Editing a nanobody against a TfoX N-terminal domain-containing protein

The target was a TfoX N-terminal domain-containing protein, with this sequence: MPAPLPDYVTHSVELLSPLGAVRILRMFGGFGLYVDDVFMALVANEQLYLKADDTTRGRFEAAGCRPFVYEGGSKTVTMSYWTAPDDALESPALMLPWARLAFEAGLRARAAKTRTKRPPTRGKSSS

The starting nanobody, numbered sequentially along its chain, was: DVQLVESGGGLVQPGGSLRLSCAASGDTSRIVAMGWYRQAPGKQRELVATIIDGEGPKYADSVKGRFTISRDNAKNTVYLQMNSLRPEDTAVYYCNAQKFGSGNYSYDYWGQGTLVTVSS

Structure prediction before any mutation:
């Protein structure tokens, strides 16, 4: 049986649950959260952070959210995950708009990876 | 039901380089993270580097700028390029994989380890 999850992790899972099925990855120093097999959040230092990208980052900034600061990491890594507004932590309904932004960023990242990392097709073979 | 086989360890001088490989076999579906941990004599096992599906690589502070993790999905293989090696990098290096089963929580799988010795 896996060890019991900290209450803060279970609260984060509850906040994301209206979006879809949440799965939990144990990470060094925290937890990663997948919703419907899309990596879109992490929990570090008892804080929930949501995935952002160039399309959505401005929304988090404009709302006064704070970026996840990865010690020793590049600026790009630091700008990839953000808190939600404080009121979103109060209920899943208030979290949902922010969770959708994170999920969409996760989908874009997955789609970009599939497009760029797909092996050569028959129509692309040399010789 | 996942087997991990490390290779590439050995003896190297300070400032040298090594490349570790870890090949995953068996039921590799739903592997969501692969990476490297290390354990020096008398110390606890510690994270070196990991790649998580849907996320970029993560490194321990002690190896940033010197080590690079990469993954070849076609071969289910993860690599650790270790440059500018130091005596304190001497350890057994363990491959780790995390996989989702039928539950909502990931499980760890470990290789047997490969020894890296950095000595003048």
């Amino acid at each position: 049986m896996p060890a019991p999850l900290p209450d803060y992790v279970t609260h984060s899972v509850e906040l994301l649950s209206p979006l879809g099925a949440v799965r939990i990855l144990r990470m060094f120093g925290g937890f990663g959260l997948y919703v419907d097999d899309v990596f879109m959040a992490l929990v570090a230092n008892e804080q929930l952070y949501l995935k952002a990208d160039d399309t959505t980052r401005g929304r988090f900034e404009a709302a006064g959210c704070r970026p996840f600061v990865y010690e020793g990491g590049s600026k790009t890594v630091t700008m990839s995950y953000w808190t939600a507004p404080d009121d979103a932590l109060e209920s899943p309904a208030l979290m949902l708009p922010w969770a959708r932004l994170a999920f969409e960023a996760g989908l874009r990242a997955r789609a970009a990876k599939t497009r760029t990392k797909r092996p050569p097709t028959r129509g692309k073979s040399s010789s | 039901d996942v087997q991990l086989v490390e290779s590439g360890g050995g003896l190297v001088q300070p400032g040298g380089s090594l490349r570790l490989s870890c090949a995953a076999s068996g039921d590799t579906s739903r592997i969501v993270a692969m990476g490297w941990y290390r354990q020096a004599p008398g110390k606890q096992r510690e994270l070196v580097a990991t790649i998580i599906d849907g996320e970029g690589p993560k490194y321990a502070d002690s190896v940033k700028g010197r080590f690079t993790i990469s993954r070849d999905n076609a071969k289910n293989t993860v690599y650790l390029q270790m440059n500018s090696l130091r005596p304190e990098d001497t350890a057994v290096y363990y491959c780790n994989a995390q996989k989702f089963g039928s539950g909502n929580y990931s499980y760890d799988y470990w290789g047997q380890g490969t020894l890296v010795t950095v000595s003048s």

All structures and binding effects described here were inferred by computation, not observed in experiments.

The first mutant was E55D/G56L, in the binder's CDR2. E55 lay against the target's F39 and Y81 and hydrogen-bonded to Y81, while G56 had no consistent partner. With these edits introduced, binding was predicted to weaken. L56 reached the target's F39 and V77, but D55 only grazed its K113, and the binder's D53 traded a hydrogen bond with target Y34 for a salt bridge with K113. Aspartate may have been too short to cover the aromatic patch.

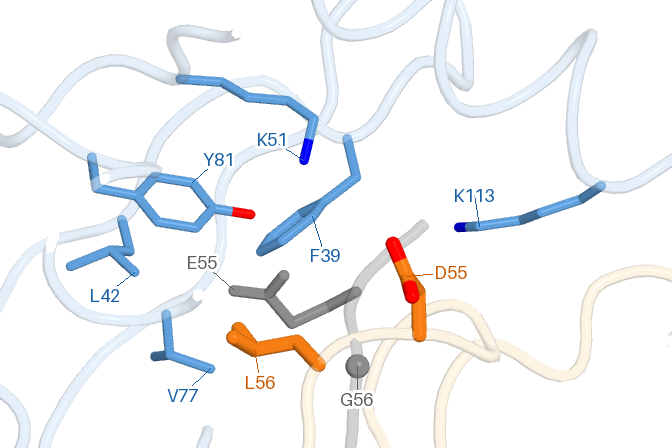
E55D/G56L near target F39, V77, Y81 and K113, with old side chains gray, new ones orange and target residues blue. Dashes in these pictures mark polar contacts in a single prediction; the description keeps to bonds found in a majority of the models.

Y59F/F100E changed a CDR2 tyrosine that brushed the target's Y70 and a CDR3 phenylalanine resting on its R23, I24 and Y34. The predicted consequence for complex formation was a large loss. The mutant could not be placed reliably on the target. Glutamate might look like a partner for target R23, but it probably could not replace a broad nonpolar face.

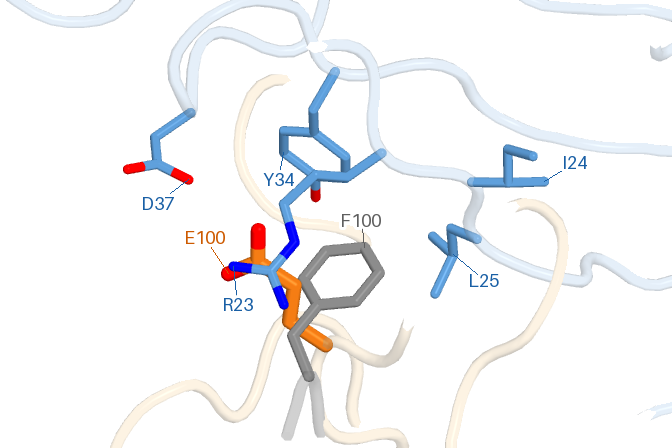
F100E, laid onto the earlier pose, beside target R23, I24 and Y34.

F100L/G103D replaced the same ring, along with a CDR3 glycine that made a backbone hydrogen bond to the target's R23. When the binder took these on, its predicted engagement was impaired. No trustworthy pose emerged. Leucine kept the hydrophobicity but not the flat shape, which may have mattered, though the added charge could also have contributed.

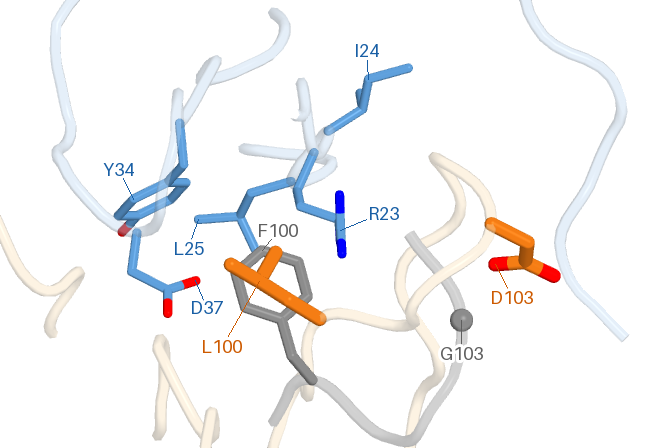
F100L/G103D with target R23, I24, L25 and Y34.

In D53G/Y105M, the CDR2 aspartate had a backbone hydrogen bond with the target's Y34, and the CDR3 tyrosine leaned on its P2 and L5. The edits left the modelled hold far looser than that of the best design so far. The binding position became uncertain. Glycine may have made CDR2 too flexible, but the two effects could not be separated.

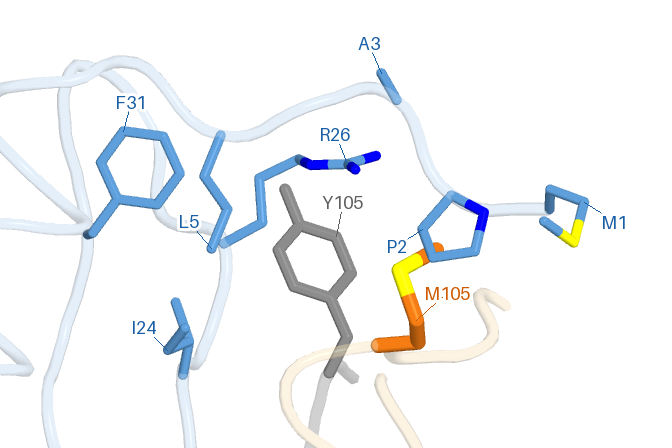
Y105M, laid onto the earlier pose, near target P2, A3 and L5.

G54Y/F100L combined the leucine at 100 with an edit to a CDR2 glycine that skimmed the target's F39, K51 and K113. Against the best design so far, predicted affinity fell sharply. There was no dependable complex to inspect. Tyrosine may have crowded the CDR2 turn, on top of any cost of losing F100.

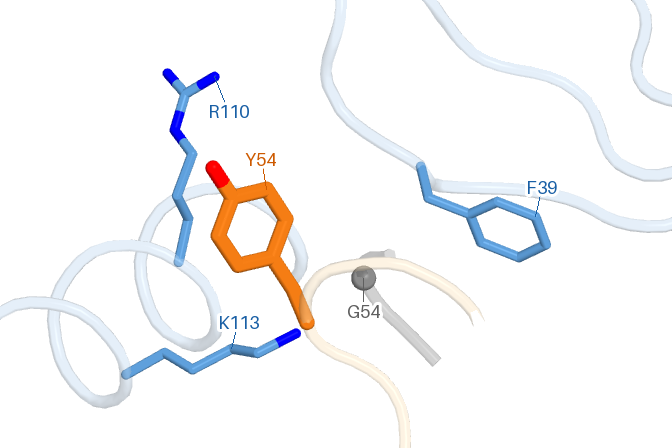
G54Y, laid onto the earlier pose, near target F39, R110 and K113.

K58F/Q98L altered a CDR2 lysine just within reach of the target's F28, and a CDR3 glutamine that sat against its L25 and hydrogen-bonded to the backbone of its R26. With this pair introduced, binding was expected to weaken greatly. The pose was unresolved. A leucine side chain cannot make hydrogen bonds, which offered one plausible reason.

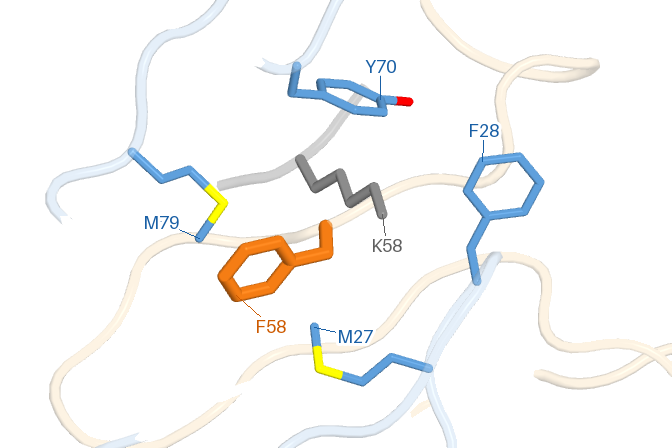
K58F with target M27, F28, Y70 and M79.

K58F/S102E paired the same lysine edit with one at a CDR3 serine that lightly met the target's R23. Predicted complex formation showed little difference, and the starting design stayed. F58 settled against the target's M27 and M79, E102 found no regular partner, and the binder's R30 lost its salt bridge to target D37. Gains and losses may have cancelled. That F58 fitted here cast more suspicion on Q98L in the previous mutant.

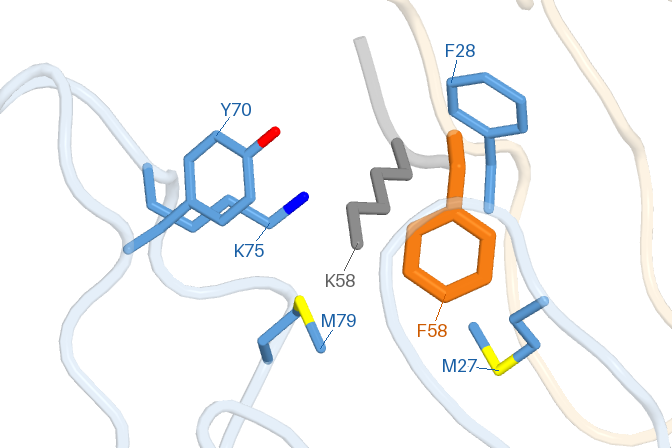
K58F near target M27, F28 and M79.

D53G/Y59R edited the CDR2 residues that bonded to the target's Y34 and brushed its Y70. Once the binder took these on, its modelled engagement was severely impaired. It had no well-defined placement. Both mutants carrying D53G had fared badly, hinting that the aspartate helped shape the loop, although neither tested it alone.

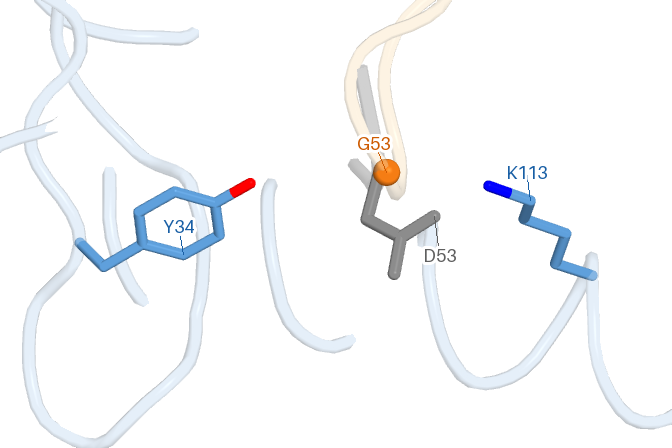
D53G, laid onto the earlier pose, with target Y34 and K113.

S102E/N104I changed the serine beside the target's R23 and a CDR3 asparagine whose backbone hydrogen-bonded to that of target I24. The edits left the predicted hold tighter, and this became the best design so far. I104 kept the backbone pairing, while E102 again had no lasting contact. The binder's T50 and K58 gained contact with target F28, and its F100 lost contact with target I24. Isoleucine favors an extended backbone and may have steadied the pairing, but the contacts did not clearly explain the gain.

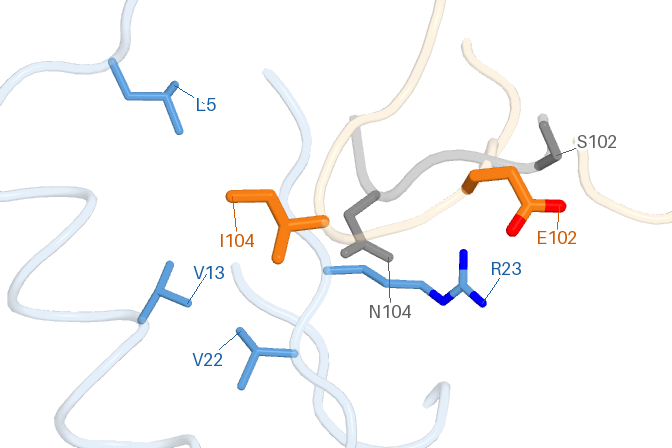
S102E/N104I near target L5, V13, V22 and R23.

G101V/Y105L, made on this new design, replaced a CDR3 glycine with a backbone hydrogen bond to the target's R23, and the tyrosine on its P2 and L5. Relative to that baseline, predicted affinity dropped steeply. No convincing pose was found. A branched valine may have hindered a turn that glycine made easily, though Y105L could have shared the blame.

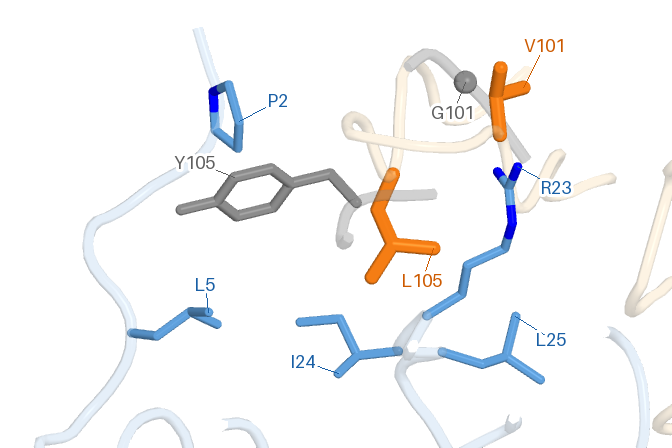
G101V/Y105L, laid onto the earlier pose, with target P2, L5 and R23.

I104N/Y105D restored asparagine at the position paired with the target's I24 and put an acid in place of the tyrosine on its P2 and L5. With these introduced, binding was predicted to weaken greatly. The complex was too uncertain to read. Earlier designs had docked with N104, so the likelier problem was a short, charged aspartate facing nonpolar residues.

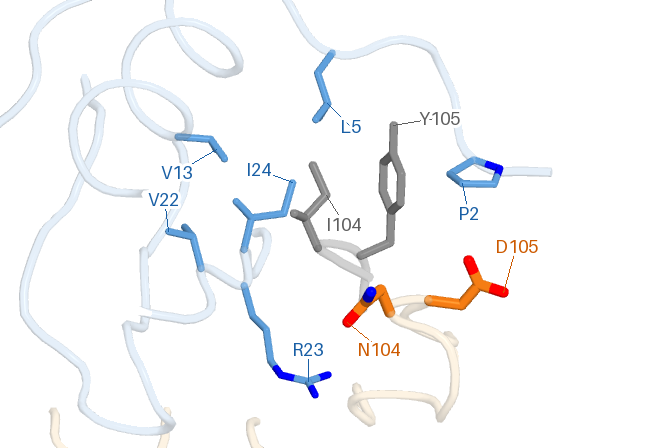
I104N/Y105D, laid onto the earlier pose, near target P2, L5, V22 and I24.

Q98R/Y107P changed the glutamine at the target's L25 and R26, and a CDR3 tyrosine touching its P2. The computed effect on complex formation was a heavy loss. The mutant found no reliable position. Arginine may have been repelled by target R26, and proline may have distorted the loop's return strand.

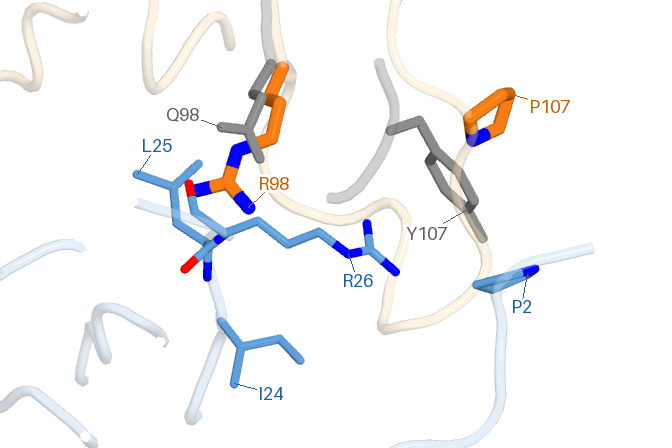
Q98R/Y107P, laid onto the earlier pose, with target P2, L25 and R26.

Q98Y/Y105W put larger side chains at the glutamine bonded to target R26 and the tyrosine against target P2 and L5. With the binder carrying both, predicted engagement was badly impaired. Its placement was doubtful. Either ring might have been too bulky, and tyrosine probably could not reproduce the geometry of glutamine's hydrogen bond.

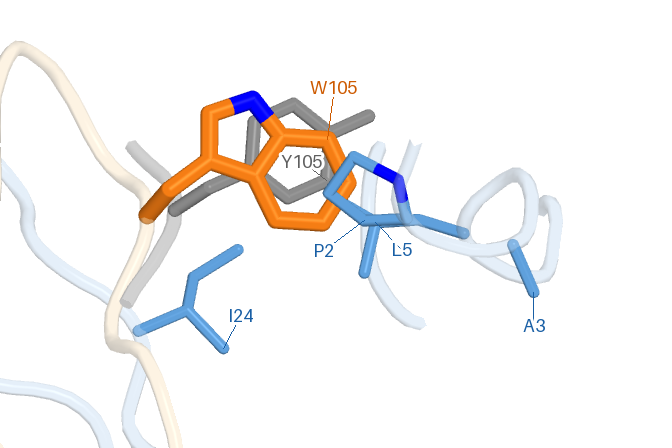
Y105W beside target P2, A3, L5 and I24.

G103A/I104L edited a glycine that now only grazed the target's V22 and R23, and the isoleucine paired with its I24. They left the modelled hold about as it was, and were not kept. A103 made a backbone hydrogen bond to target R23, and L104 kept the pairing while also resting against target I24. The binder's T50 and K58 lost contact with target F28, perhaps offsetting those additions.

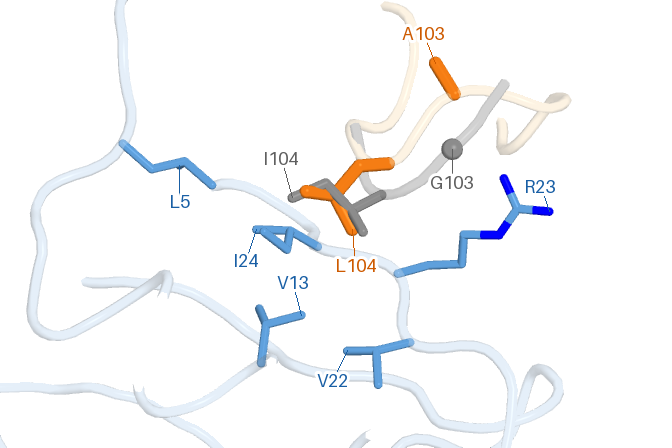
G103A/I104L near target V22, R23 and I24.

I52N/Y59P changed a CDR2 isoleucine nestled among the target's L25, M27 and F39, and the tyrosine at the edge of its F28 and Y70. Compared with the best design so far, predicted affinity was far lower. The binder shifted, N52 retained only target L25, and P59 made no persistent contact. The binder's D53 and E55 also lost their contacts with target Y34 and F39, respectively. A polar amide probably suited this greasy patch poorly, and proline may have disrupted the binder's strand.

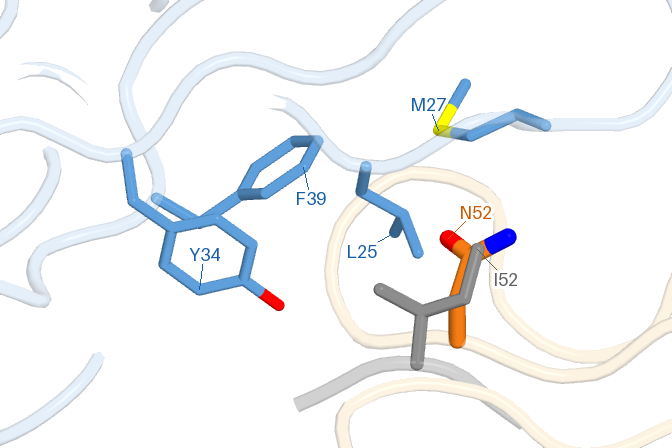
I52N with target L25, M27, Y34 and F39.

F100Y/G103T added a hydroxyl to the ring lying on the target's R23 and Y34, and replaced the glycine near its V22 and R23. With both introduced, binding was expected to weaken. Yet Y100 kept the ring's contacts and added a hydrogen bond to the backbone of target I24, while T103 brushed target R23. The contacts did not account for the decline, though burying a hydroxyl or fitting a branched residue into the turn could have carried a cost.

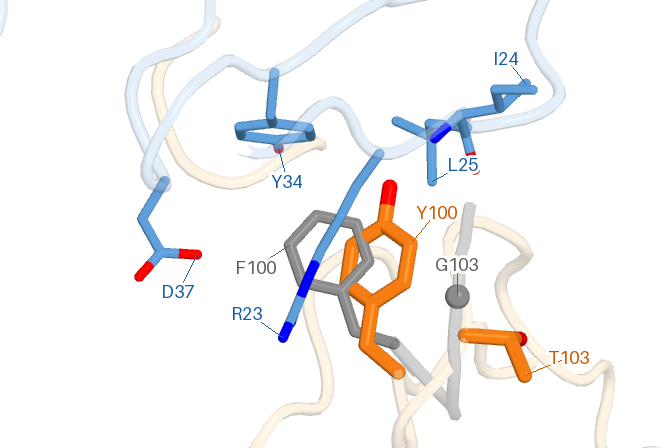
F100Y/G103T beside target R23, I24, L25 and Y34.

E55L/Y105R replaced the tyrosine on the target's P2 and L5, and a glutamate that lay against its F39 and Y81, hydrogen-bonded to Y81 and formed a salt bridge with its K51. The predicted consequence for complex formation was a gain, and both edits were carried forward. L55 covered the target's M27, F39 and Y81, while R105 kept contact with its L5 and hydrogen-bonded to the backbone of its A3. Several binder contacts with target F28 disappeared. Leucine plausibly matched the nonpolar patch better than an acid, and arginine offered a long stem with a bonding tip, but neither edit was tested alone.

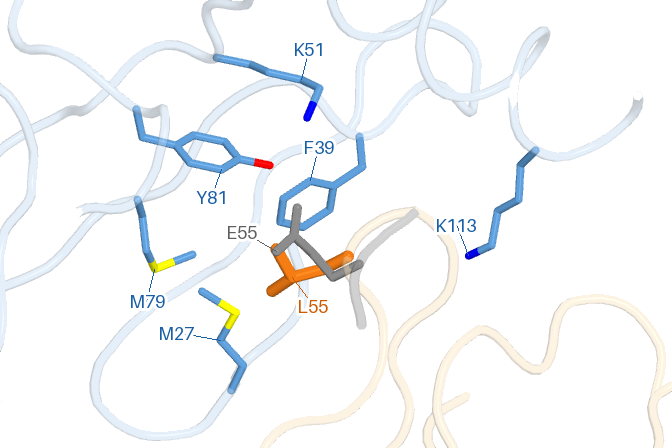
E55L with target M27, F39, K51, M79 and Y81.

K58L/G103N changed a lysine now skimming the target's M79 and a glycine that had regained its backbone hydrogen bond to target R23. When the binder took these on, its predicted engagement was enhanced, and they were kept. L58 only brushed target M27, and N103 preserved the bond. The new contacts arose elsewhere, with the binder's L55 reaching target M79, F100 reaching target I24, and I104 reaching target V22. Asparagine accepts many of the turn conformations that glycine does, so the benefit may have come indirectly, through better seating of the loops.

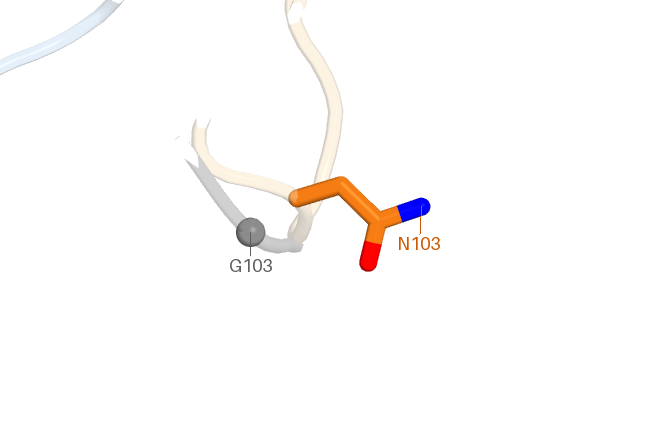
G103N, with no target residue close enough to be drawn.

The best design overall carried E55L/K58L/S102E/G103N/N104I/Y105R. It had a confidently modelled interface and was predicted to bind far better than the start.

Its sequence was: DVQLVESGGGLVQPGGSLRLSCAASGDTSRIVAMGWYRQAPGKQRELVATIIDGLGPLYADSVKGRFTISRDNAKNTVYLQMNSLRPEDTAVYYCNAQKFGENIRSYDYWGQGTLVTVSS

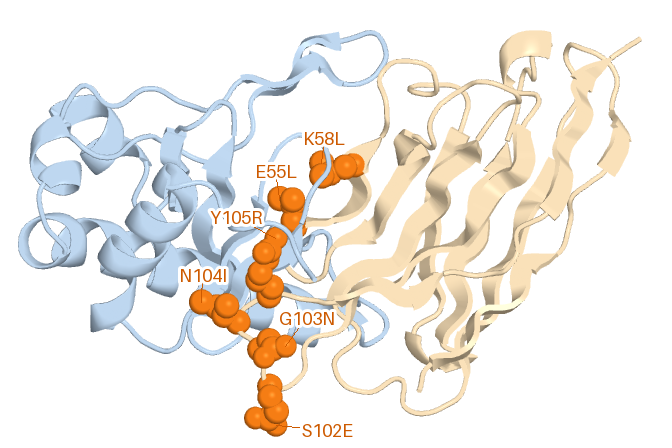
The whole final complex, with the target pale blue, the binder pale orange and the changed side chains as orange spheres.

The predictions favored a binder that ran CDR3 along the target's R23 to R26 strand, with backbone hydrogen bonds from binder positions 101, 103, 104 and 106. Glycine at 101, asparagine at 103 and a hydrophobic residue at 104 suited that loop. The binder's Q98 supplied a bond to the target backbone, and F100 a flat nonpolar face over target R23, I24 and Y34. Every mutant replacing either did worse, though always alongside another edit. At binder position 105, the best design used arginine to reach the target's A3 and L5, whereas mutants with methionine, leucine, aspartate or tryptophan there fared very poorly.

In CDR2, the predictions favored hydrophobic side chains at 52 and 55 to cover the target's L25, M27, F39, M79 and Y81, with the binder's D53 retained beside target Y34. They argued against short polar residues on that patch, prolines at binder positions 59 and 107, and bulk at 54, with the caution that all these came from paired edits. An extra hydrogen bond or contact did not by itself make a better predicted binder.